# Mutating a minibinder against an archaeal DUF2007 protein

The target is a DUF2007 domain-containing protein from Archaea, possibly a single domain of it.

Target sequence: MVYAIFEVKKEDSRKIDEVLKDDLVSRQSITTRDASSLDIDKDAVYVKIEGSEEGIRRAEELFKELSAKKLDEKEAEEINKRMEAQDESAALGLGSVFG

Starting binder: SSMEDFILYVMKKYAPEYYDIVRYYLEKFRRNKLARIMFEVFENKLIEIEENEKDEKKIKKKIEELYLKFEFVMKTIEEYEEKQRNQ

The two are predicted to dock like this:
């Protein structure tokens, strides 16, 4: 399983939903985070697509139409670490509700 | 998925009044990673109840109690997602 992360300008963020509605993209695991929620001082939204190579290539095609930046390996790894840390923290908190 | 099928099977069998609501959340959050982790926790608790309890009335009661926790978790995720869209 592979992933890619796309940086979308906040002014274009409403168009993200059109990408996520795509039949192939919608089958992938999707995480959307505003840059400020990741403690990043940018006017951007990060979208992680995780799944098949075909799903990721499709997402790349569609995000390119929005002039979104596909993060390189090093950038993506840093953003992914921040996203995963948030997910782990939330999962521990909410999971404890079940006892 | 097999997780979702199992969850819905158990809900239909023991707590059918909550079946549609659970199906709604499974569909709504199909792509939400945090919610999917919570579905796994919910599934594991359902398995535990069914393995450790023989009386169908007690199984139903425990599943209803578990559902209230599931509903709380789902509503918390809903509120978080709405907050993200409004910023």
């Amino acid at each position: 399983m592979v992933y890619a992360i796309f940086e979308v300008k906040k002014e274009d963020s409403r168009k993200i939903d059109e990408v996520l509605k795509d039949d192939l993209v919608s089958r992938q695991s999707i995480t959307t985070r505003d840059a400020s929620s990741l403690d990043i001082d940018k006017d951007a939204v990060y979208v992680k697509i995780e799944g098949s190579e075909e799903g990721i290539r499709r997402a790349e095609e569609l995000f390119k139409e929005l002039s979104a930046k596909k993060l390189d390996e090093k950038e993506a790894e840093e953003i992914n670490k921040r996203m995963e840390a948030q997910d782990e923290s939330a999962a521990l908190g909410l999971g404890s509700v079940f006892g | 998925s097999s997780m979702e099928d199992f969850i819905l099977y158990v809900m239909k069998k023991y707590a059918p009044e909550y079946y549609d609501i659970v199906r709604y959340y499974l569909e709504k959050f199909r792509r939400n990673k945090l919610a999917r982790i919570m579905f796994e926790v919910f599934e594991n608790k359902l398995i535990e109840i069914e393995e450790n309890e023989k009386d169908e009335k007690k199984i139903k009661k425990k599943i209803e109690e578990l559902y209230l926790k599931f509903e709380f978790v789902m509503k918390t995720i809903e509120e978080y997602e709405e907050k993200q869209r409004n910023q």

All structures and effects on binding described here are computed predictions, not laboratory measurements.

## 1. R31N

Q: Is this binder improved by R31N?

A: It appears not; predicted binding stays about the same. The binder's R31 sits in a loop and rests against the target's S26. Asparagine instead hydrogen bonds to the backbone of S26, suggesting that a short polar side chain can stand in for the long charged one. The starting design remains the incumbent, the best design so far.

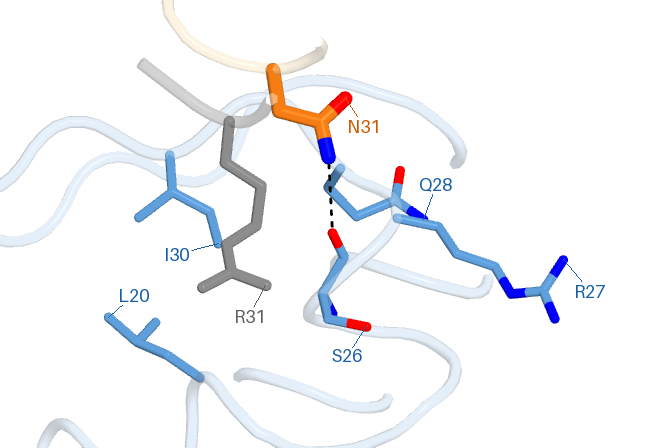
R31N near the target's S26, R27 and Q28, with the old side chain gray, the new one orange and target residues blue. These views use one predicted model apiece and draw its polar contacts as dashes; the description keeps to bonds found in a majority of the models.

## 2. R31T+K69L+F70W

Q: Would the R31T+K69L+F70W mutant bind less well than the incumbent?

A: Yes, less well, by prediction. Besides the loop change, it alters the binder's helix 4, where K69 lies against the target's V97 and F98, and F70 also meets F98. Tryptophan may crowd that spot, but the mutant has no reliable modelled placement, and no single mutation can be blamed.

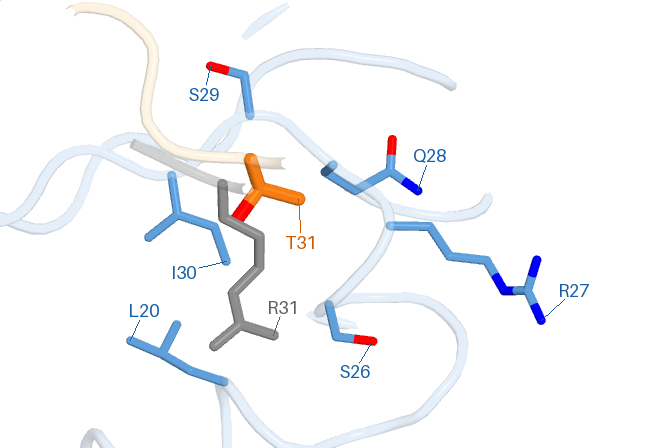
R31T beside the target's S26, R27 and Q28.

## 3. F42M+K45S+F70M

Q: Does F42M+K45S+F70M retain, exceed or fall short of the incumbent's binding?

A: It is predicted to fall short. The binder's F42 and K45, in helix 3, join F70 around the target's F98, and K45 also hydrogen bonds to the target's G99 backbone. No dependable complex emerges. Exchanging rigid rings for flexible methionines while shortening the lysine plausibly loosens the enclosure of F98.

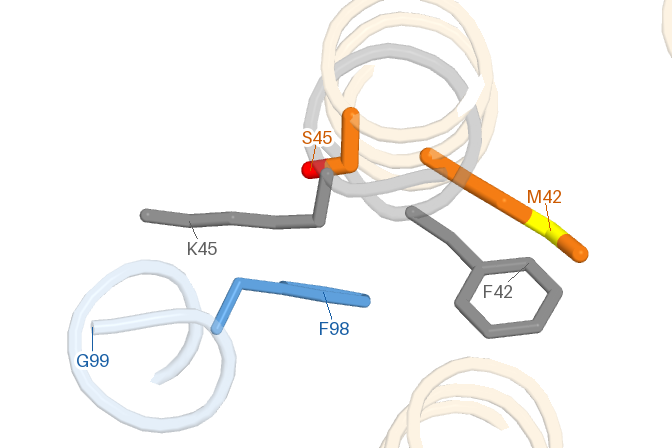
K45S and F42M with the target's F98 and G99.

## 4. L34Y

Q: What's the verdict on L34Y?

A: Unfavourable, with weaker predicted binding. The binder's L34, in helix 3, nestles against A90, A91 and L94 on a target helix. Alanines let a partner approach closely, so tyrosine's long ring and hydroxyl may not fit. This is an inference, since the mutant's position on the target is uncertain.

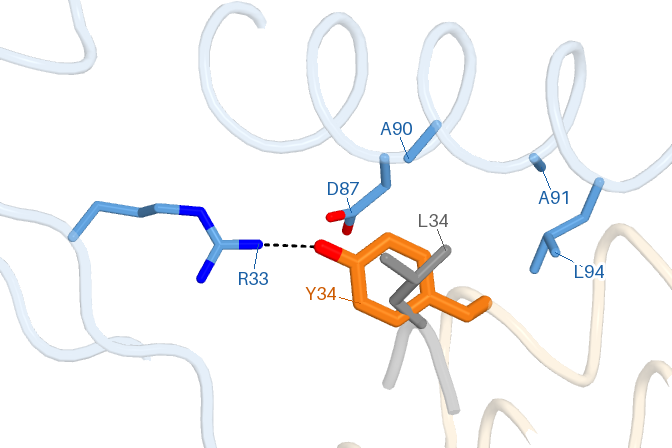
L34Y facing the target's A90, A91 and L94.

## 5. R31H+F72Q+Q84H

Q: Does R31H+F72Q+Q84H leave binding unchanged?

A: Yes, essentially unchanged in the prediction. The binder's H31 moves from the target's S26 to R27 and Q28, hydrogen bonding to the R27 backbone. In helix 4, Q72 largely gives up the contact that phenylalanine makes with the target's V97.

Further along, the binder's Q84 only grazes the target, whereas H84 lies against the target's R33, S37 and Q86, with a hydrogen bond to Q86 and a backbone pairing with D34. The binder's Y80 also engages the target's Q86, D87 and A90. Gains and losses may cancel, and the incumbent stays.

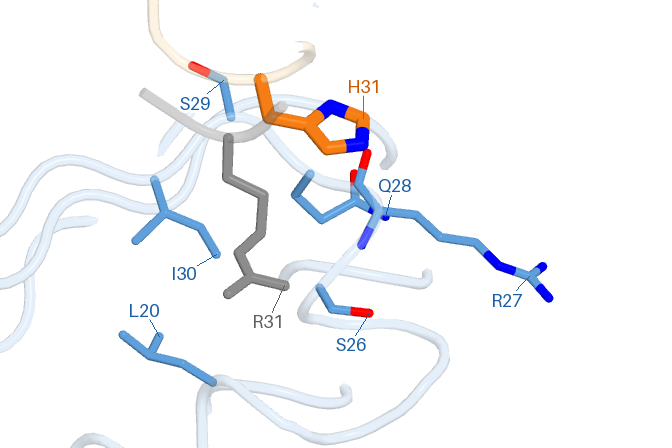
R31H near the target's S26, R27 and Q28.

## 6. K33R

Q: Is K33R likely to improve, impair or maintain binding?

A: It likely maintains predicted binding. The binder's K33, in helix 3, forms a salt bridge with the target's E50, close to the target's similarly charged K48. Arginine bridges to the target's E84 instead and remains near K48, so the charge balance is probably similar. New polar links from the binder's E81, Q84 and Q87 bring no clear benefit, and the mutation is not kept.

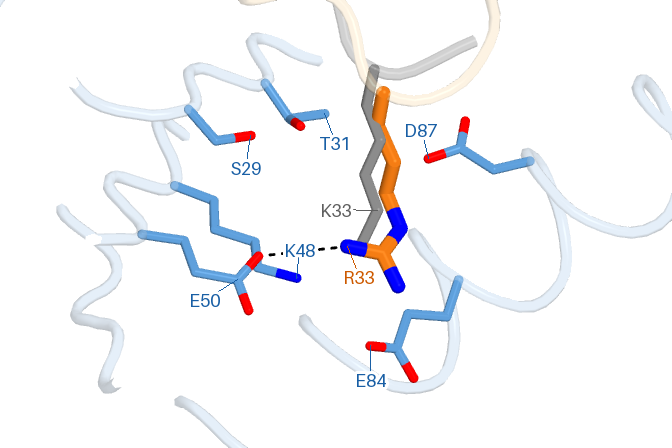
K33R among the target's K48, E50 and E84.

## 7. R31M+F42G+K45A

Q: Is the binder improved by R31M+F42G+K45A?

A: It appears not; predicted binding worsens. Methionine removes the charge beside the target's S26, while glycine and alanine strip away side chains that cover the target's F98. Glycine also tends to destabilize helices. Lost cover for F98 is a reasonable explanation, though the mutations come together and yield no trustworthy complex.

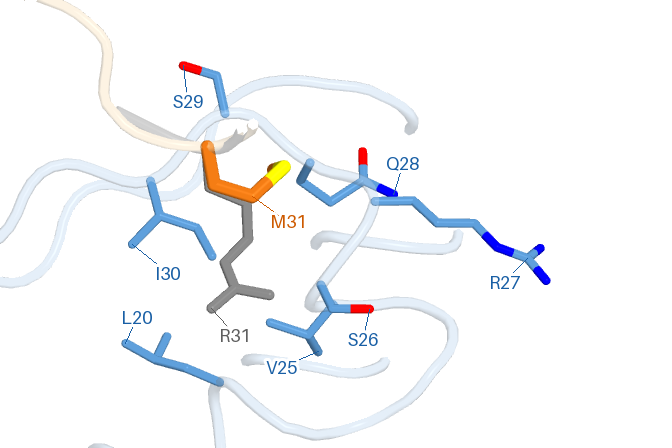
R31M near the target's S26, R27 and Q28, with the mutant laid onto the earlier design's pose.

## 8. M38E

Q: Would the M38E mutant bind less well than the incumbent?

A: Yes, it is expected to bind less well. The binder's M38, in helix 3, covers the target's A91, L94 and G95. None offers a side chain that could compensate a buried negative charge. The prediction cannot settle on a placement, consistent with glutamate being costly to remove from water here.

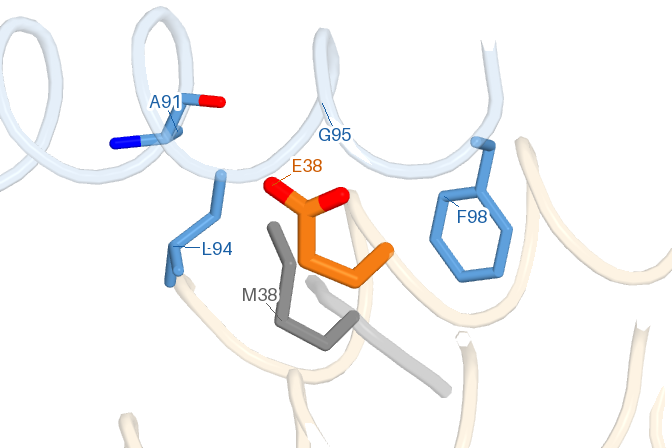
M38E facing the target's A91, L94, G95 and F98.

## 9. R31Q+V73A+Q87K

Q: Does R31Q+V73A+Q87K retain, exceed or fall short of the incumbent's binding?

A: It falls short in the prediction, with no convincing bound arrangement. The binder's R31 and terminal Q87 are peripheral, the latter only brushing the target's K10, which a lysine might repel. The binder's V73, in helix 4, is central, touching the target's L94, V97 and F98. This mutant alone cannot separate the effects.

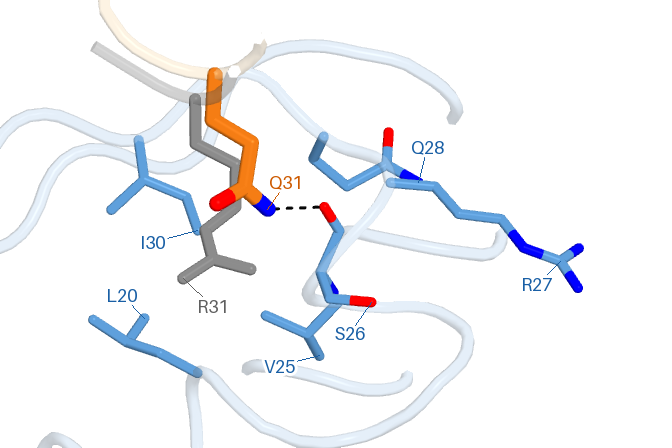
R31Q beside the target's S26, R27 and Q28.

## 10. V73A

Q: What's the verdict on V73A by itself?

A: Unfavourable: predicted binding weakens. Again the binder cannot be placed with confidence. Valine's branched side chain fills the space between the target's L94, V97 and F98, and alanine probably leaves a cavity. This mutation would be enough to account for the previous result.

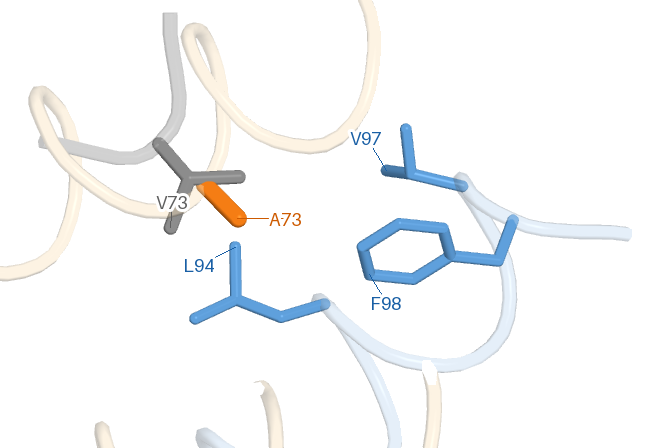
V73A against the target's L94, V97 and F98.

## 11. L34I+F42V+L66E

Q: Does L34I+F42V+L66E leave binding unchanged?

A: Yes, predicted binding is about the same. The binder's I34 keeps the target's A91 and reaches D87, giving up A90 and L94. V42 still touches the target's F98, so a ring is not essential at binder position 42. In helix 4, E66 retains little of leucine's contact with F98. Its charge may be tolerated because, unlike at position 38, it can point toward water. The incumbent stands.

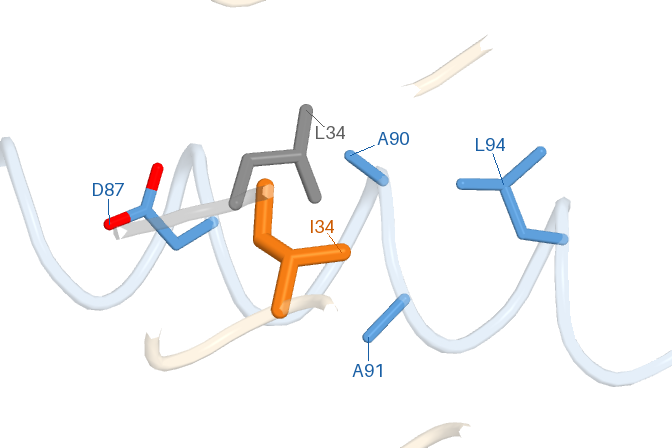
L34I with the target's D87, A90, A91 and L94.

## 12. Q84L

Q: Is Q84L likely to improve, impair or maintain binding?

A: It improves predicted binding by a large margin. The binder's Q84, late in helix 4, only skims the target's R33, D34 and S37. Leucine settles against the target's R33, S37 and Q86, with backbone hydrogen bonds to D34 and S37. The binder's Y80 gains hydrogen bonds to the target's D87 and Q86 backbone, and its R31 to the target's R27 backbone.

Even polar residues have nonpolar carbon stems, and leucine probably fits against these while seating the helix end. Histidine makes similar contacts in mutant 5 without a net gain, though other mutations accompany it. Q84L becomes the incumbent.

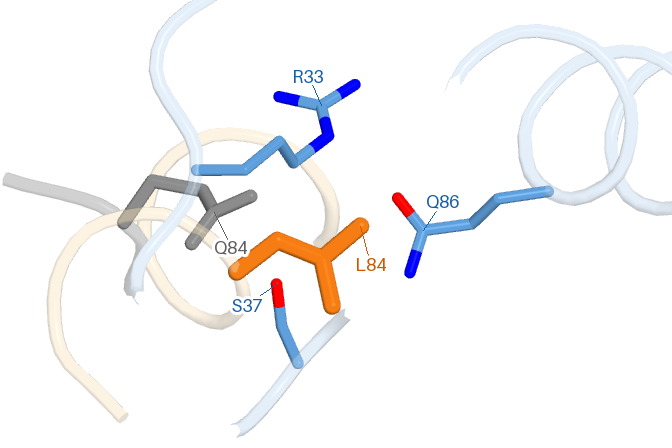
Q84L with the target's R33, S37 and Q86, the old binder laid onto the new pose.

## 13. R31N+F39E+E65D

Q: Is the binder improved by R31N+F39E+E65D?

A: It appears so; predicted binding strengthens. In the incumbent, the binder's R31 contacts the target's R27, Q28 and S29. N31 instead lies against the target's I30 and pairs with it backbone to backbone. Binder positions 39 and 65 have no lasting target contact before or after, and the binder's I37 loses the target's A91.

The new backbone pairing may help, but R31N alone is neutral in the starting design, so the contacts do not establish the cause. All three mutations join Q84L in the new incumbent.

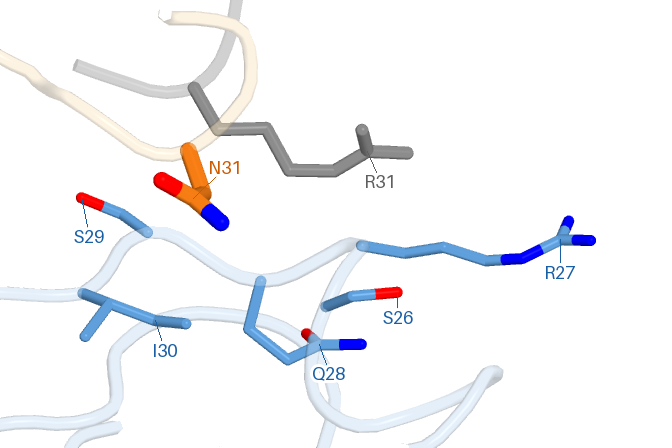
R31N alongside the target's R27, Q28, S29 and I30.

## 14. F72W+I77V+L84F

Q: Would the F72W+I77V+L84F mutant bind less well than the incumbent?

A: Yes, far less well, by prediction. In the binder's helix 4, W72 preserves contact with the target's V97, but the shorter V77 scarcely reaches the target's L94. F84 still touches the target's R33 and S37 but loses the backbone hydrogen bonds to D34 and S37. The binder's M38, V73 and Y80 also lose their links to the target's F98, L94 and D87, respectively, suggesting a disturbance across the interface.

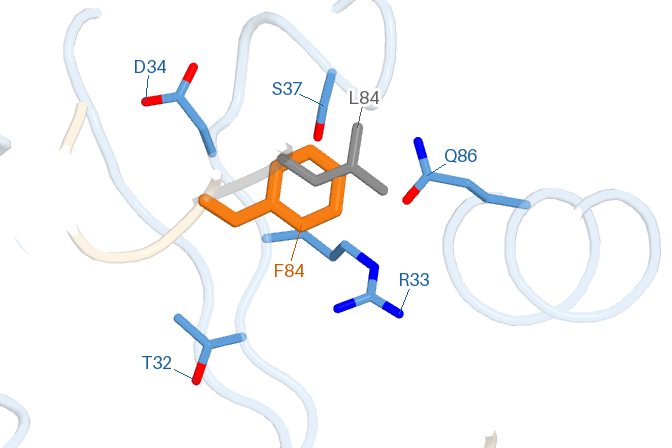
L84F near the target's R33, D34 and S37.

## 15. L84F

Q: Does L84F alone retain, exceed or fall short of the incumbent's binding?

A: It is predicted to fall far short. The same backbone hydrogen bonds disappear. The binder's Y80 leaves the target's Q86, D87 and A90 for R33, and a new hydrogen bond from the binder's N31 to the target's S26 backbone does not compensate. The bulky ring probably props the helix end away from the target's backbone. Shape seems to matter here as well as hydrophobicity.

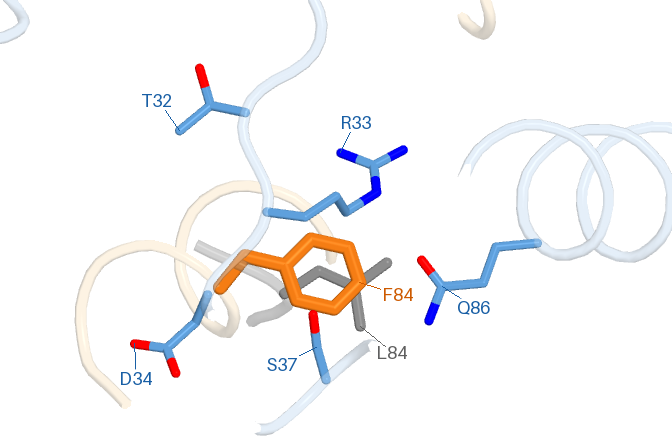
L84F with the target's T32, R33, D34, S37 and Q86.

## 16. K33H+L34R+V73A

Q: What's the verdict on K33H+L34R+V73A?

A: Strongly unfavourable, with much weaker predicted binding and no credible complex. The binder's H33, mostly uncharged, would be a poor salt-bridge partner for the target's E50. Its R34 brings charge to the target's nonpolar A90, A91 and L94, and V73A repeats a mutation already unfavourable alone. Their individual shares are unknown.

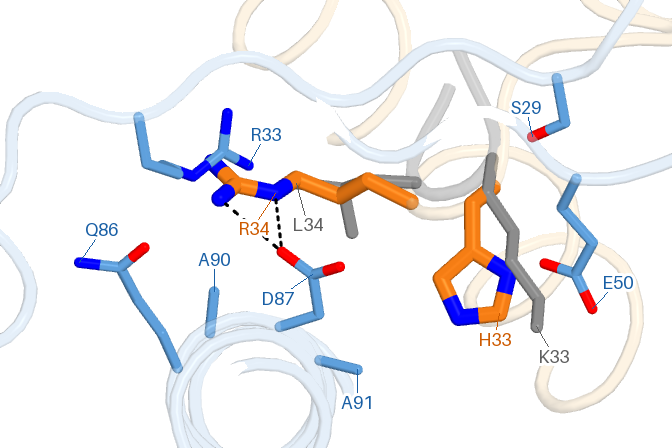
L34R and K33H near the target's E50, D87, A90 and A91.

## 17. R85I

Q: Does R85I leave binding unchanged?

A: No, predicted binding drops sharply. The binder's R85, in helix 4, forms a salt bridge with the target's D17, hydrogen bonds to its S13 backbone and rests against its T32. Isoleucine keeps only the T32 contact. Elsewhere the binder's L34 loses the target's L94, while its N31 gains a hydrogen bond to the target's S26 backbone. Arginine's reach and charge probably anchor this end of the helix. The incumbent stays.

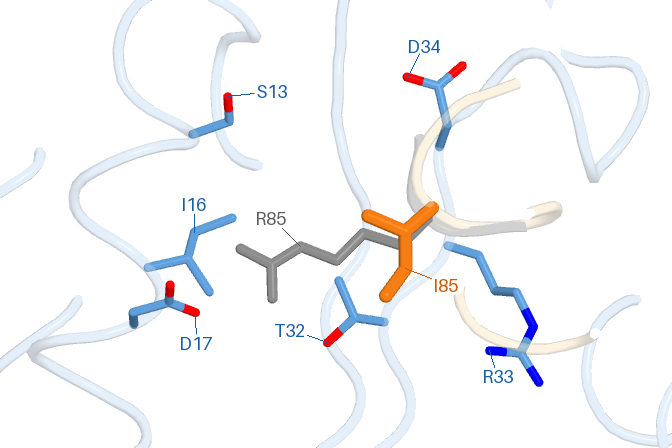
R85I with the target's S13, D17 and T32.

## What the target wants from a binder

The best design is mutant 13, carrying R31N+F39E+E65D+Q84L. It has a confidently modelled interface and is predicted to bind far better than the starting design.

Final binder: SSMEDFILYVMKKYAPEYYDIVRYYLEKFRNNKLARIMEEVFENKLIEIEENEKDEKKIKKKIEDLYLKFEFVMKTIEEYEEKLRNQ

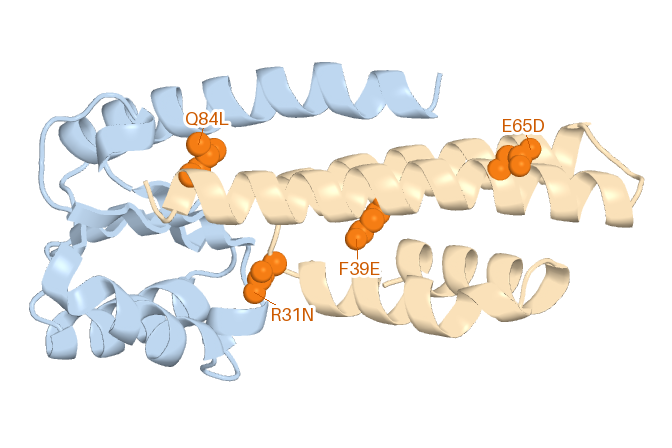
The final complex, with the target pale blue, the binder pale orange and side chains that differ from the start as orange spheres.

The predictions favor close nonpolar cover for the target helix running from A90 to F98. The binder's L34, M38 and V73 are central, supported by V41, F42, F70 and I77 and the carbon stems of K45 and K69. Aliphatic side chains suit position 34, methionine suits 38 and valine suits 73. Tyrosine at 34, glutamate at 38 and alanine at 73 are each disfavoured, as are the tested combinations that trim both 42 and 45.

Near the end of the binder's helix 4, the predictions favor leucine at 84, against the target's R33 and S37 with backbone hydrogen bonds intact, and arginine at 85, reaching the target's D17. The binder's Y80 hydrogen bonds to the target's Q86 and D87 in support. Phenylalanine at 84 and isoleucine at 85 are both to be avoided.

The edges appear more forgiving: binder position 31 accepts several polar residues, and 33 accepts lysine or arginine beside the target's acidic side chains.